# Fitting an antibody to a Pseudofrankia CATRA-associated small protein

An arginine sits in a loop beside helices whose surface is rich in glutamate and alanine. Together they form the site considered here, on the CATRA-Associated Small Protein domain-containing protein from Pseudofrankia. The binder is an antibody Fv. All structures and outcomes are computed by a model, not measured in an assay.

Target sequence: MPIDGELRREALEVLAEIASWEAGATRWDEVAALLDAMAEAEAADDPEALDAATAELEALSPWRAKEAGTTPKTPPPDPVRERLNETKHQITGRDDEATGSKDPL

Starting design: VH: EVQLQQSGPELVKPGASVKMSCKASGYTFTDYLMHWVKQKPGQGLEWIGYIDAFKDKIKYNEKFKGKATLTSDKSSSTAYMELSSLTSEDSAVYYCARGYVFDYWGQGTLVTVSA VL: DIVMTQSPATLSVTPGDRVSLSCRASQSLYPFLHWYRQKSHESPRLLIKYISLLASGIPSRFSGSGSGSDFTLSINSVEPEDVGVYYCQNTRSVPSTFGSGTKLEIK

A model of the two together, with the target as the first chain:
């Protein structure tokens, strides 16, 4: 079963949220691994893997999974920001091809 | 401190039902999934299902549909599992565990089904 | 269901040995592979998440590696407290599945 538009929209929503997060270095390592998984799932047209990566990223939200108050927190480090942008582009590029429009969002 | 405190051991007869609890403390209950895992004596781990109290969503291992029923009470930060129509195959320790990456586990509830 | 195959079933070692435990999945899991240790009469404890990321409070002698469907947990110098059963877990899909375990014991 291929990736559908609802799965892509959910993935894009979490990607947009992550840009505003503040988190510790360990949390950003987890985010980086899941962003790589999301990109691989999109490239492979793998809906189960995309859904899993999206759900786990949502669960890492600072609003849901708070870190200890003493953990130094930062916005997304450069490697994470680069992954966010690349993964968002892959997902929206796929949507653009499917719809024939450059701005379906 | 994150803690998952499970209810005490149960000795029950075949055909009966049992309902066990997992009380969470030290974190916001709705922020994490709650999973349930079965371990028969001397054996490995078998995933039963989870409840997502944030989204009000439940997922079951197909093997346990009709056997296990997962519920939760957000006001008491407690997850529950009920096992129905008990047989000797249901004798096991049952764990609750939180999060996608089961980072905290309860101490386990021993269920013994004996004629 | 994704089948997780662990080997060996039992590993007997001397303190200070370097050991490697194998976990093989019936399909690609990246990065949805985690490792737990269960000591006698205790609940499982998360050791490694997402193939190679150490869980909080886990000593650096533990490491994880692998790709696709083949994964390894390594302990670079076994200590007596490492005795227990080690499980790998798939969280890529429903149902989540565990390997059958590798029992680590001291000679």
């Amino acid at each position: 079963m291929p990736i559908d538009g609802e799965l892509r929209r959910e993935a894009l929503e979490v990607l947009a949220e992550i840009a505003s997060w503040e988190a510790g270095a360990t949390r950003w390592d987890e985010v980086a691994a899941l962003l790589d998984a999301m990109a691989e799932a999109e490239a492979a047209d793998d809906p189960e893997a995309l859904d899993a990566a999206t759900a786990e990223l949502e669960a890492l939200s600072p609003w849901r999974a708070k870190e200890a108050g003493t953990t130094p927190k930062t916005p997304p480090p450069d490697p994470v920001r680069e992954r966010l942008n690349e993964t968002k582009h892959q997902i929206t590029g796929r949507d653009d091809e499917a719809t024939g429009s450059k701005d379906p969002l | 401190e994150v803690q998952l405190q499970q209810s005490g051991p149960e000795l029950v007869k075949p055909g009966a039902s049992v309902k066990m609890s997992c009380k969470a403390s030290g974190y916001t209950f709705t922020d994490y999934l709650m999973h349930w895992v079965k371990q028969k004596p001397g054996q490995g781990l078998e995933w039963i299902g989870y409840i997502d109290a944030f989204k009000d969503k439940i997922k079951y291992n197909e093997k346990f549909k009709g056997k296990a029923t997962l519920t939760s009470d957000k006001s008491s930060s407690t997850a529950y599992m009920e096992l129905s129509s008990l047989t000797s195959e249901d004798s096991a320790v049952y764990y609750c565990a939180r999060g996608y990456v089961f980072d905290y586990w309860g101490q386990g509830t021993l269920v013994t089904v004996s004629a | 269901d994704i089948v997780m195959t662990q080997s060996p079933a039992t590993l007997s070692v001397t303190p200070g040995d370097r050991v490697s435990l194998s976990c093989r999945a019936s399909q690609s899991l990246y990065p949805f592979l985690h490792w737990y240790r269960q000591k006698s009469h205790e609940s499982p404890r998360l050791l490694i998440k997402y193939i190679s990321l150490l869980a909080s409070g886990i000593p650096s002698r533990f490491s994880g590696s692998g790709s696709g469907s083949d994964f390894t947990l390594s302990i670079n110098s076994v200590e007596p407290e490492d005795v227990g059963v080690y499980y790998c877990q798939n969280t890529r899909s429903v149902p989540s599945t565990f390997g059958s375990g590798t029992k680590l014991e001291i000679k």

H: and L: mark the antibody's heavy and light chains, and unprefixed residues belong to the target. Numbering is sequential along each chain, not by an antibody scheme. Each mutant is made from and compared with the current lead, initially the starting design.

## L:L53K

L:Leu53 in CDR-L2 rests against Asp29 and Glu30. How does lysine fare beside these acids?

Prediction: Computed binding goes down sharply, and the antibody can no longer be placed reliably. Leucine's nonpolar contact may be worth more than another charge, especially as L:Lys49 already pairs with Glu30.

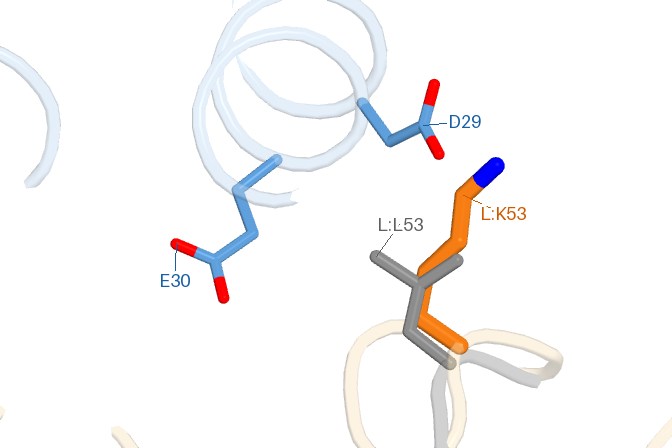
L:L53K beside Asp29 and Glu30, with the old side chain gray, the new one orange and target residues blue. Dashes in these pictures mark polar contacts in a single prediction; the description keeps to bonds found in a majority of the models.

## L:F32A/L:S93L

L:Phe32 in CDR-L1 lies against Leu34, Ala37, Ala52, Ala53 and Glu56, while L:Ser93 in CDR-L3 grazes Glu48. What happens with alanine and leucine, respectively?

Prediction: The mutant ranks far lower, with no dependable bound structure. Removing the ring probably uncovers a hydrophobic patch, though the leucine may also contribute.

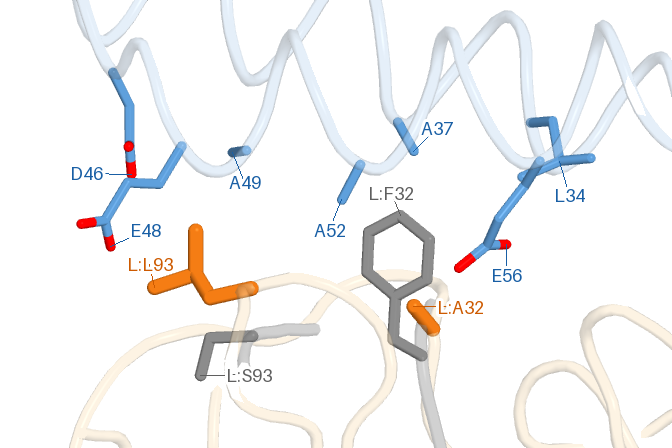
L:F32A/L:S93L with Leu34, Ala37, Glu48, Ala52 and Glu56.

## H:F54N

H:Phe54 in CDR-H2 leans on Arg64, the loop arginine. What does a smaller, polar asparagine do here?

Prediction: It is predicted to bind much more weakly, and its placement is uncertain. Asparagine may be too short to replace the ring's contact with Arg64.

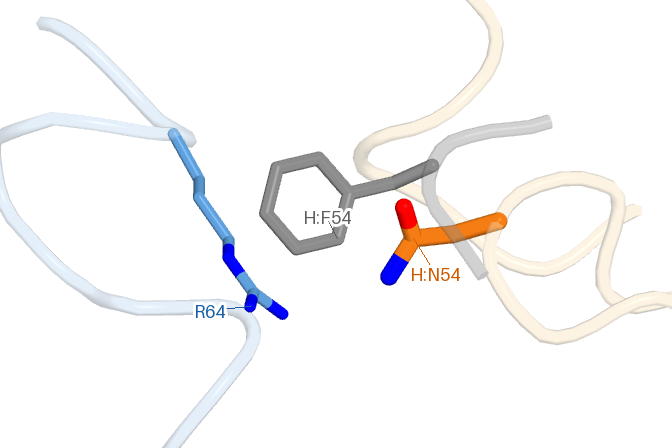
H:F54N beside Arg64.

## H:F54E

Glutamate replaces the same ring, bringing a negative charge near Arg64. How does it compare?

Prediction: This mutant scores far below the current lead, and no trustworthy complex emerges. A salt bridge is possible in principle, but may not repay the cost of shedding water and adding negative charge against an acidic target.

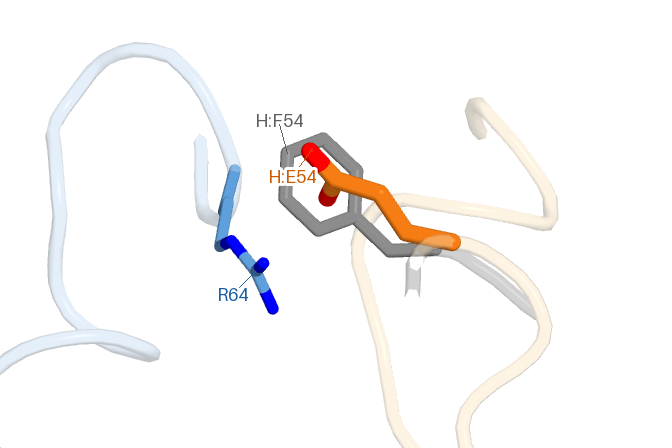
H:F54E beside Arg64.

## H:D52N

H:Asp52 in CDR-H2 makes marginal contact with Arg64. What follows when asparagine keeps its shape but removes its charge?

Prediction: Computed binding goes down, leaving the binding mode unresolved. The aspartate probably attracts Arg64, since charges can interact without close packing.

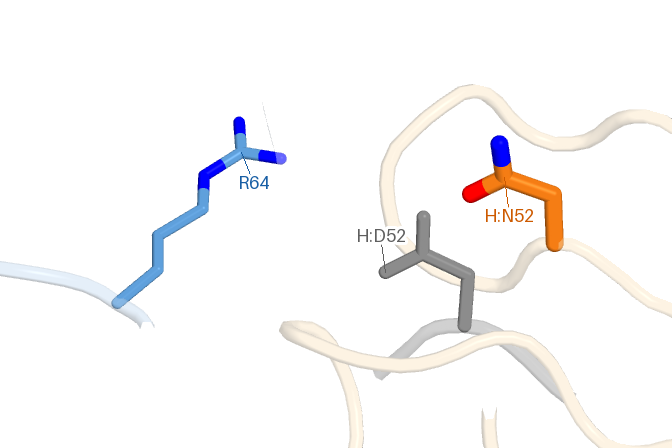
H:D52N near Arg64.

## L:T91S/L:R92K

In CDR-L3, L:Thr91 brushes Glu56, and L:Arg92 forms salt bridges with Asp46 and Glu48. What do two conservative substitutions, to serine and lysine, change?

Prediction: The pair ranks higher and becomes the current lead. L:Ser91 still only brushes Glu56, while L:Lys92 keeps the Asp46 bridge, loses the Glu48 bridge and settles against Ala49. The slimmer lysine may fit better, but this comparison cannot separate the two substitutions.

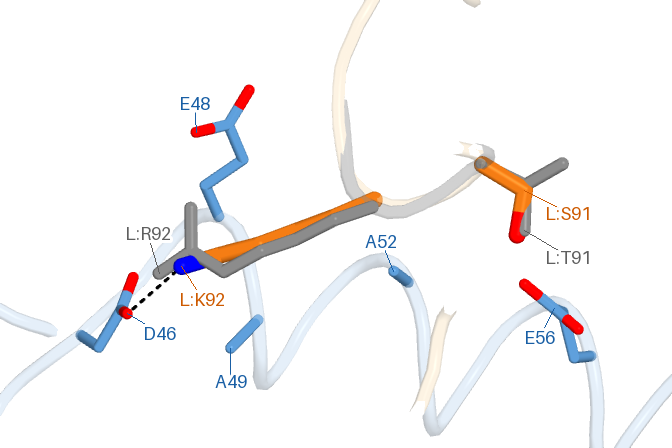
L:T91S/L:R92K with Asp46, Glu48, Ala49 and Glu56.

## H:Y100F

H:Tyr100 in CDR-H3 covers Ala55, Glu56 and Ala59. What is the effect of removing its hydroxyl?

Prediction: The phenylalanine mutant is predicted to bind more weakly. Its ring meets the same residues, so the contacts do not explain the loss.

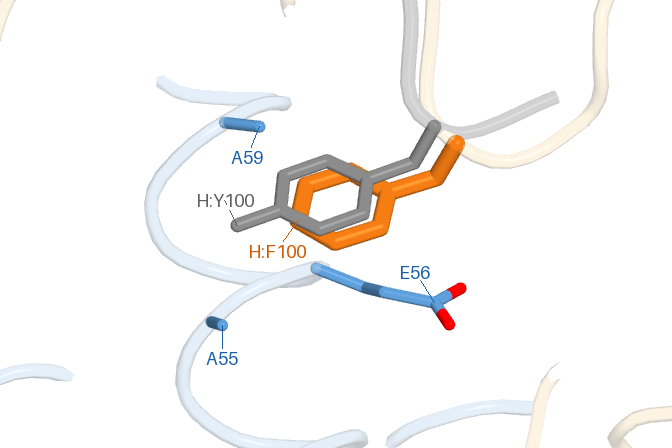
H:Y100F with Ala55, Glu56 and Ala59.

## H:F54E with L:T91S/L:R92K in place

H:Phe54 still lies against Arg64. How does glutamate fare with the altered light chain?

Prediction: It ranks far lower, without a reliable docking arrangement. The same result in two backgrounds suggests that a carboxylate suits this position poorly.

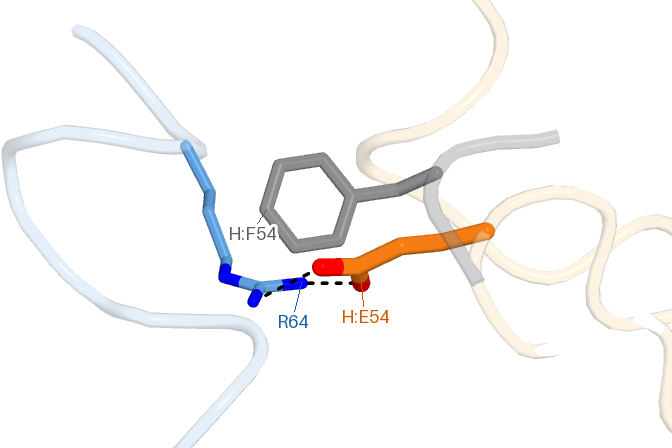
H:F54E next to Arg64.

## L:K92R

L:Lys92 pairs with Asp46 and touches Ala49. What happens if arginine returns while L:Ser91 stays?

Prediction: Computed binding drops steeply, and the complex becomes uncertain. This isolates a preference for lysine alongside L:Ser91, perhaps because it fits more closely against Ala49. The starting design accommodates arginine beside L:Thr91, so the two positions may be coupled.

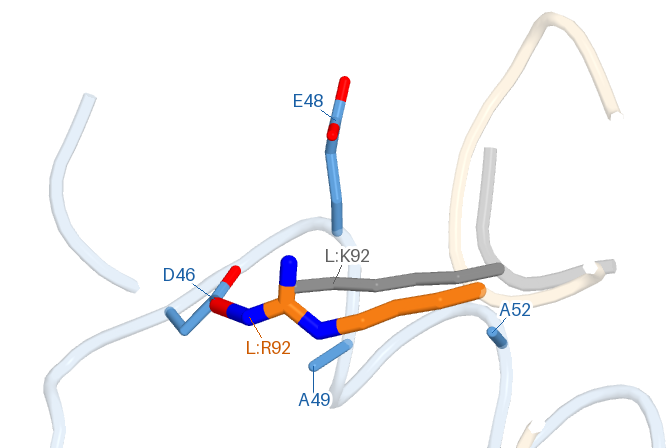
L:K92R with Asp46, Glu48, Ala49 and Ala52.

## H:F102M

H:Phe102 in CDR-H3 has no persistent contact with the target. What does a flexible methionine do there?

Prediction: The mutant scores above the current lead and replaces it. Methionine makes no lasting target contact either, so contacts offer no explanation. An indirect effect on loop shape or chain pairing is possible.

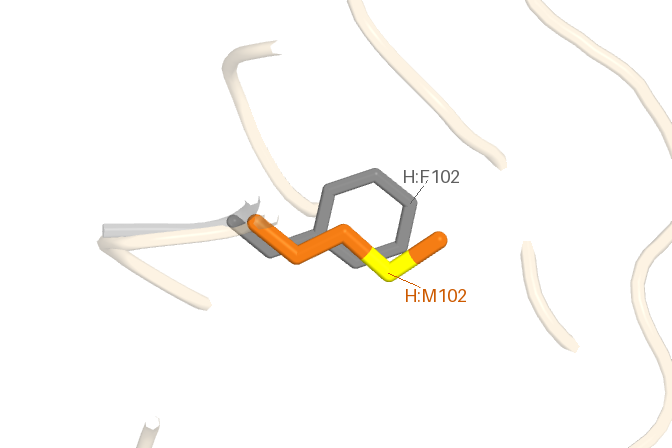
H:F102M, with no target residue near enough to be drawn.

## L:Y50W/L:S91L

L:Tyr50 in CDR-L2 touches Glu30 and Leu34 and hydrogen-bonds to Glu56, which L:Ser91 just reaches. How do the larger tryptophan and leucine fare?

Prediction: Together they rank far lower, and the model cannot settle on a complex. Losing the tyrosine hydroxyl, crowding near Glu56, or both could be responsible.

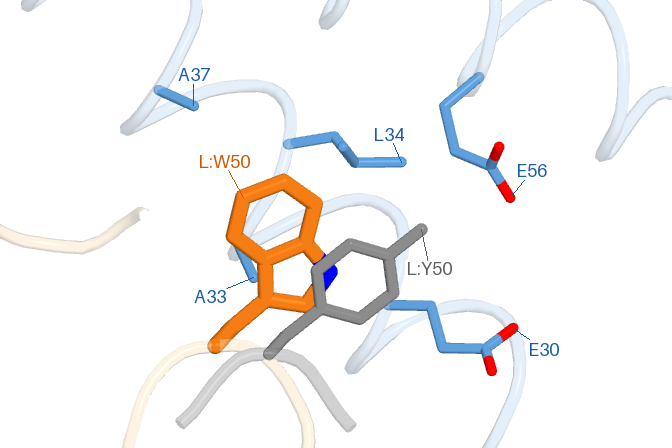
L:Y50W with Glu30, Ala33, Leu34, Ala37 and Glu56.

## H:Y100R/L:Y50K

H:Tyr100 lies over Ala55, Glu56 and Ala59, while L:Tyr50 meets Glu30, Leu34 and Glu56. What happens when arginine and lysine face this acidic surface?

Prediction: The mutant is predicted to bind far more weakly, with no clear placement. Positive charges probably cannot replace rings lying on nonpolar helix surfaces, though each substitution's share is unknown.

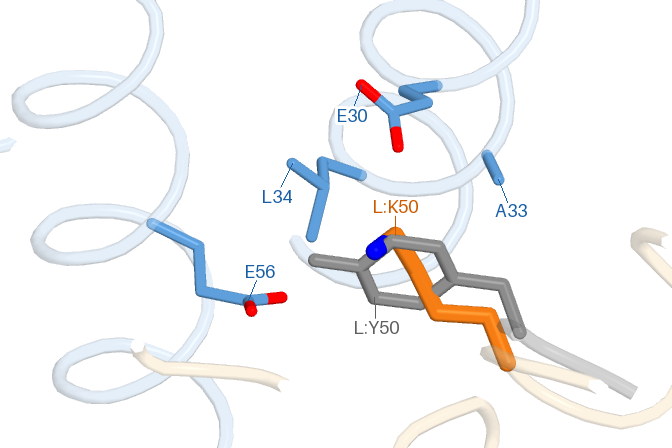
L:Y50K with Glu30, Ala33, Leu34 and Glu56.

## L:F32Y/L:Y50F

L:Phe32, on the patch around Leu34 and Ala53, gains a hydroxyl, while L:Tyr50 loses the one that bonds to Glu56. How does this exchange compare?

Prediction: It scores far below the current lead, and its contacts cannot be assigned with confidence. Burying a polar group among alanines, losing the hydrogen bond, or both may explain this.

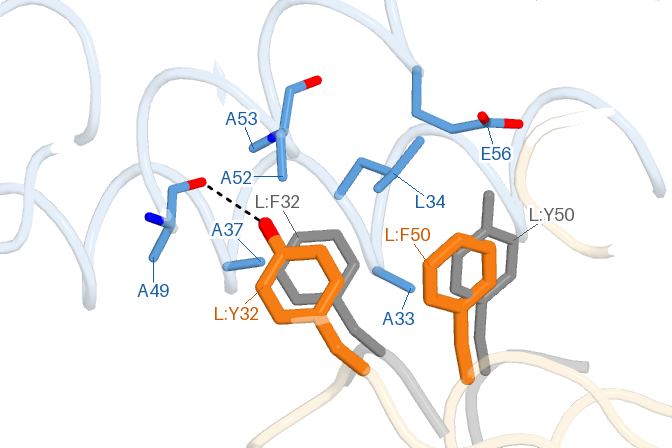
L:F32Y/L:Y50F with Leu34, Ala37, Ala52, Ala53 and Glu56.

## H:D31E/L:Y50T

H:Asp31 in CDR-H1 touches Arg64 and shares a backbone hydrogen bond with it, while L:Tyr50 spans Glu30, Leu34 and Glu56. What do a longer acid and a short threonine do?

Prediction: Computed binding falls a long way, and no convincing bound arrangement remains. Threonine's hydroxyl probably cannot reach Glu56, although the glutamate could also disturb the Arg64 contact.

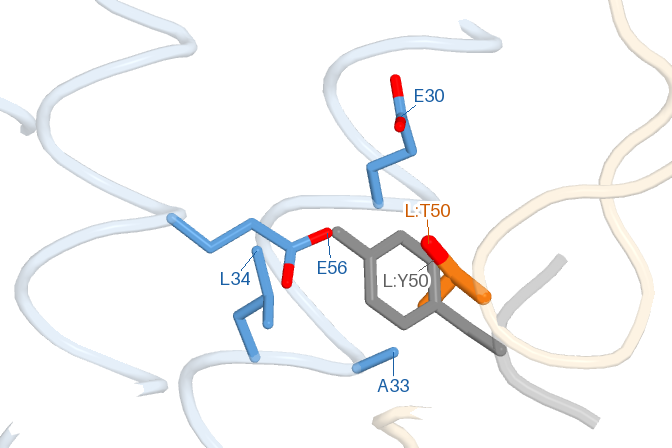
L:Y50T with Glu30, Ala33, Leu34 and Glu56.

## L:P31V

L:Pro31 in CDR-L1 sits against Ala37. What happens when branched valine replaces its constrained ring?

Prediction: The mutant is predicted to bind much more tightly and becomes the current lead. L:Val31 contacts Ala33 instead, and neighbouring L:Tyr30 gains contact with Ala41 and Asp46, including a hydrogen bond to Asp46. Releasing proline's backbone constraint may let the loop fit more closely, so part of the benefit could arise next door.

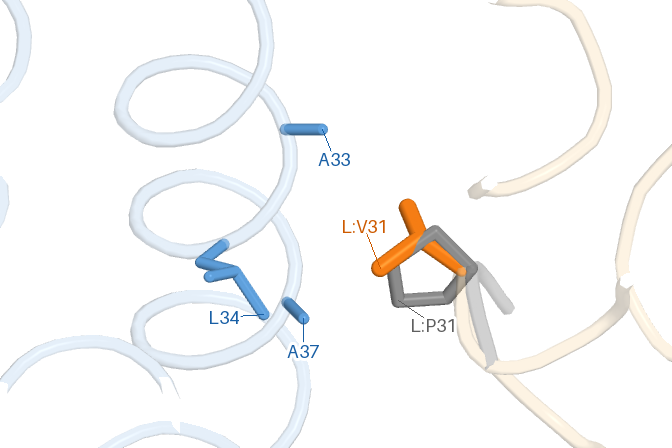
L:P31V with Ala33, Leu34 and Ala37.

## H:F54Q

H:Phe54 continues to rest on Arg64. How does the neutral amide of glutamine compare?

Prediction: Computed binding is about unchanged, and the current lead keeps phenylalanine. H:Gln54 maintains contact with Arg64, while H:Thr30 gains a backbone hydrogen bond to that arginine. A ring therefore seems dispensable in this background. Glutamine may offer reach that asparagine lacks without glutamate's charge, though those substitutions are made on earlier leads.

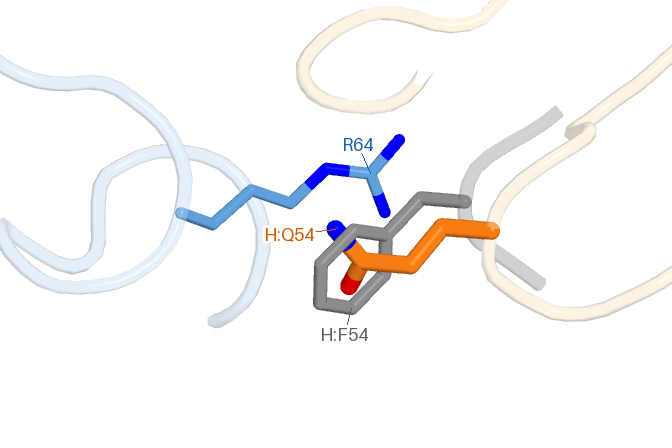
H:F54Q beside Arg64.

## L:P31V/L:T91S/L:R92K/H:F102M

The best design overall carries these four substitutions. It ranks far higher than the starting design, and its interface is predicted with confidence.

Final design: VH: EVQLQQSGPELVKPGASVKMSCKASGYTFTDYLMHWVKQKPGQGLEWIGYIDAFKDKIKYNEKFKGKATLTSDKSSSTAYMELSSLTSEDSAVYYCARGYVMDYWGQGTLVTVSA VL: DIVMTQSPATLSVTPGDRVSLSCRASQSLYVFLHWYRQKSHESPRLLIKYISLLASGIPSRFSGSGSGSDFTLSINSVEPEDVGVYYCQNSKSVPSTFGSGTKLEIK

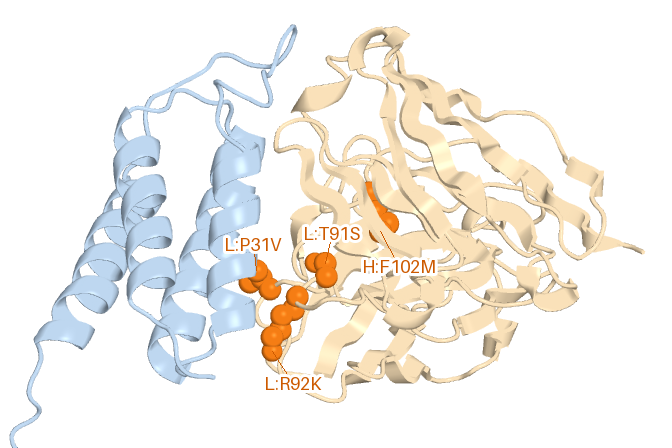
The whole final complex, with the target pale blue, the binder pale orange and side chains that differ from the start as orange spheres.

## What this target wants from a binder

On the helices, the predictions favor aromatic coverage: L:Phe32 on Leu34 and nearby alanines, L:Tyr50 hydrogen-bonded to Glu56, and H:Tyr100, with its hydroxyl, over Ala55 and Ala59. Evidence for the two light-chain rings comes only from paired substitutions. Valine is strongly favored over proline at L:31, with L:Tyr30 reaching Asp46. Away from direct contact, methionine is favored over phenylalanine at H:102.

Around Arg64, the predictions favor a negative charge at H:Asp52, which forms a salt bridge in the final model, and an uncharged side chain with enough reach at H:54, either phenylalanine or glutamine. H:Asp31 adds a backbone hydrogen bond. Elsewhere, L:Lys92 pairs with Asp46 and is preferred to arginine beside L:Ser91. The modelled bridges from L:Lys49 to Glu30 and H:Lys55 to Glu58 remain untested.

The predictions argue against trading a packed side chain for a charged one merely because an opposite charge is close, as with lysine at L:53, glutamate at H:54, or basic residues in place of both H:Tyr100 and L:Tyr50.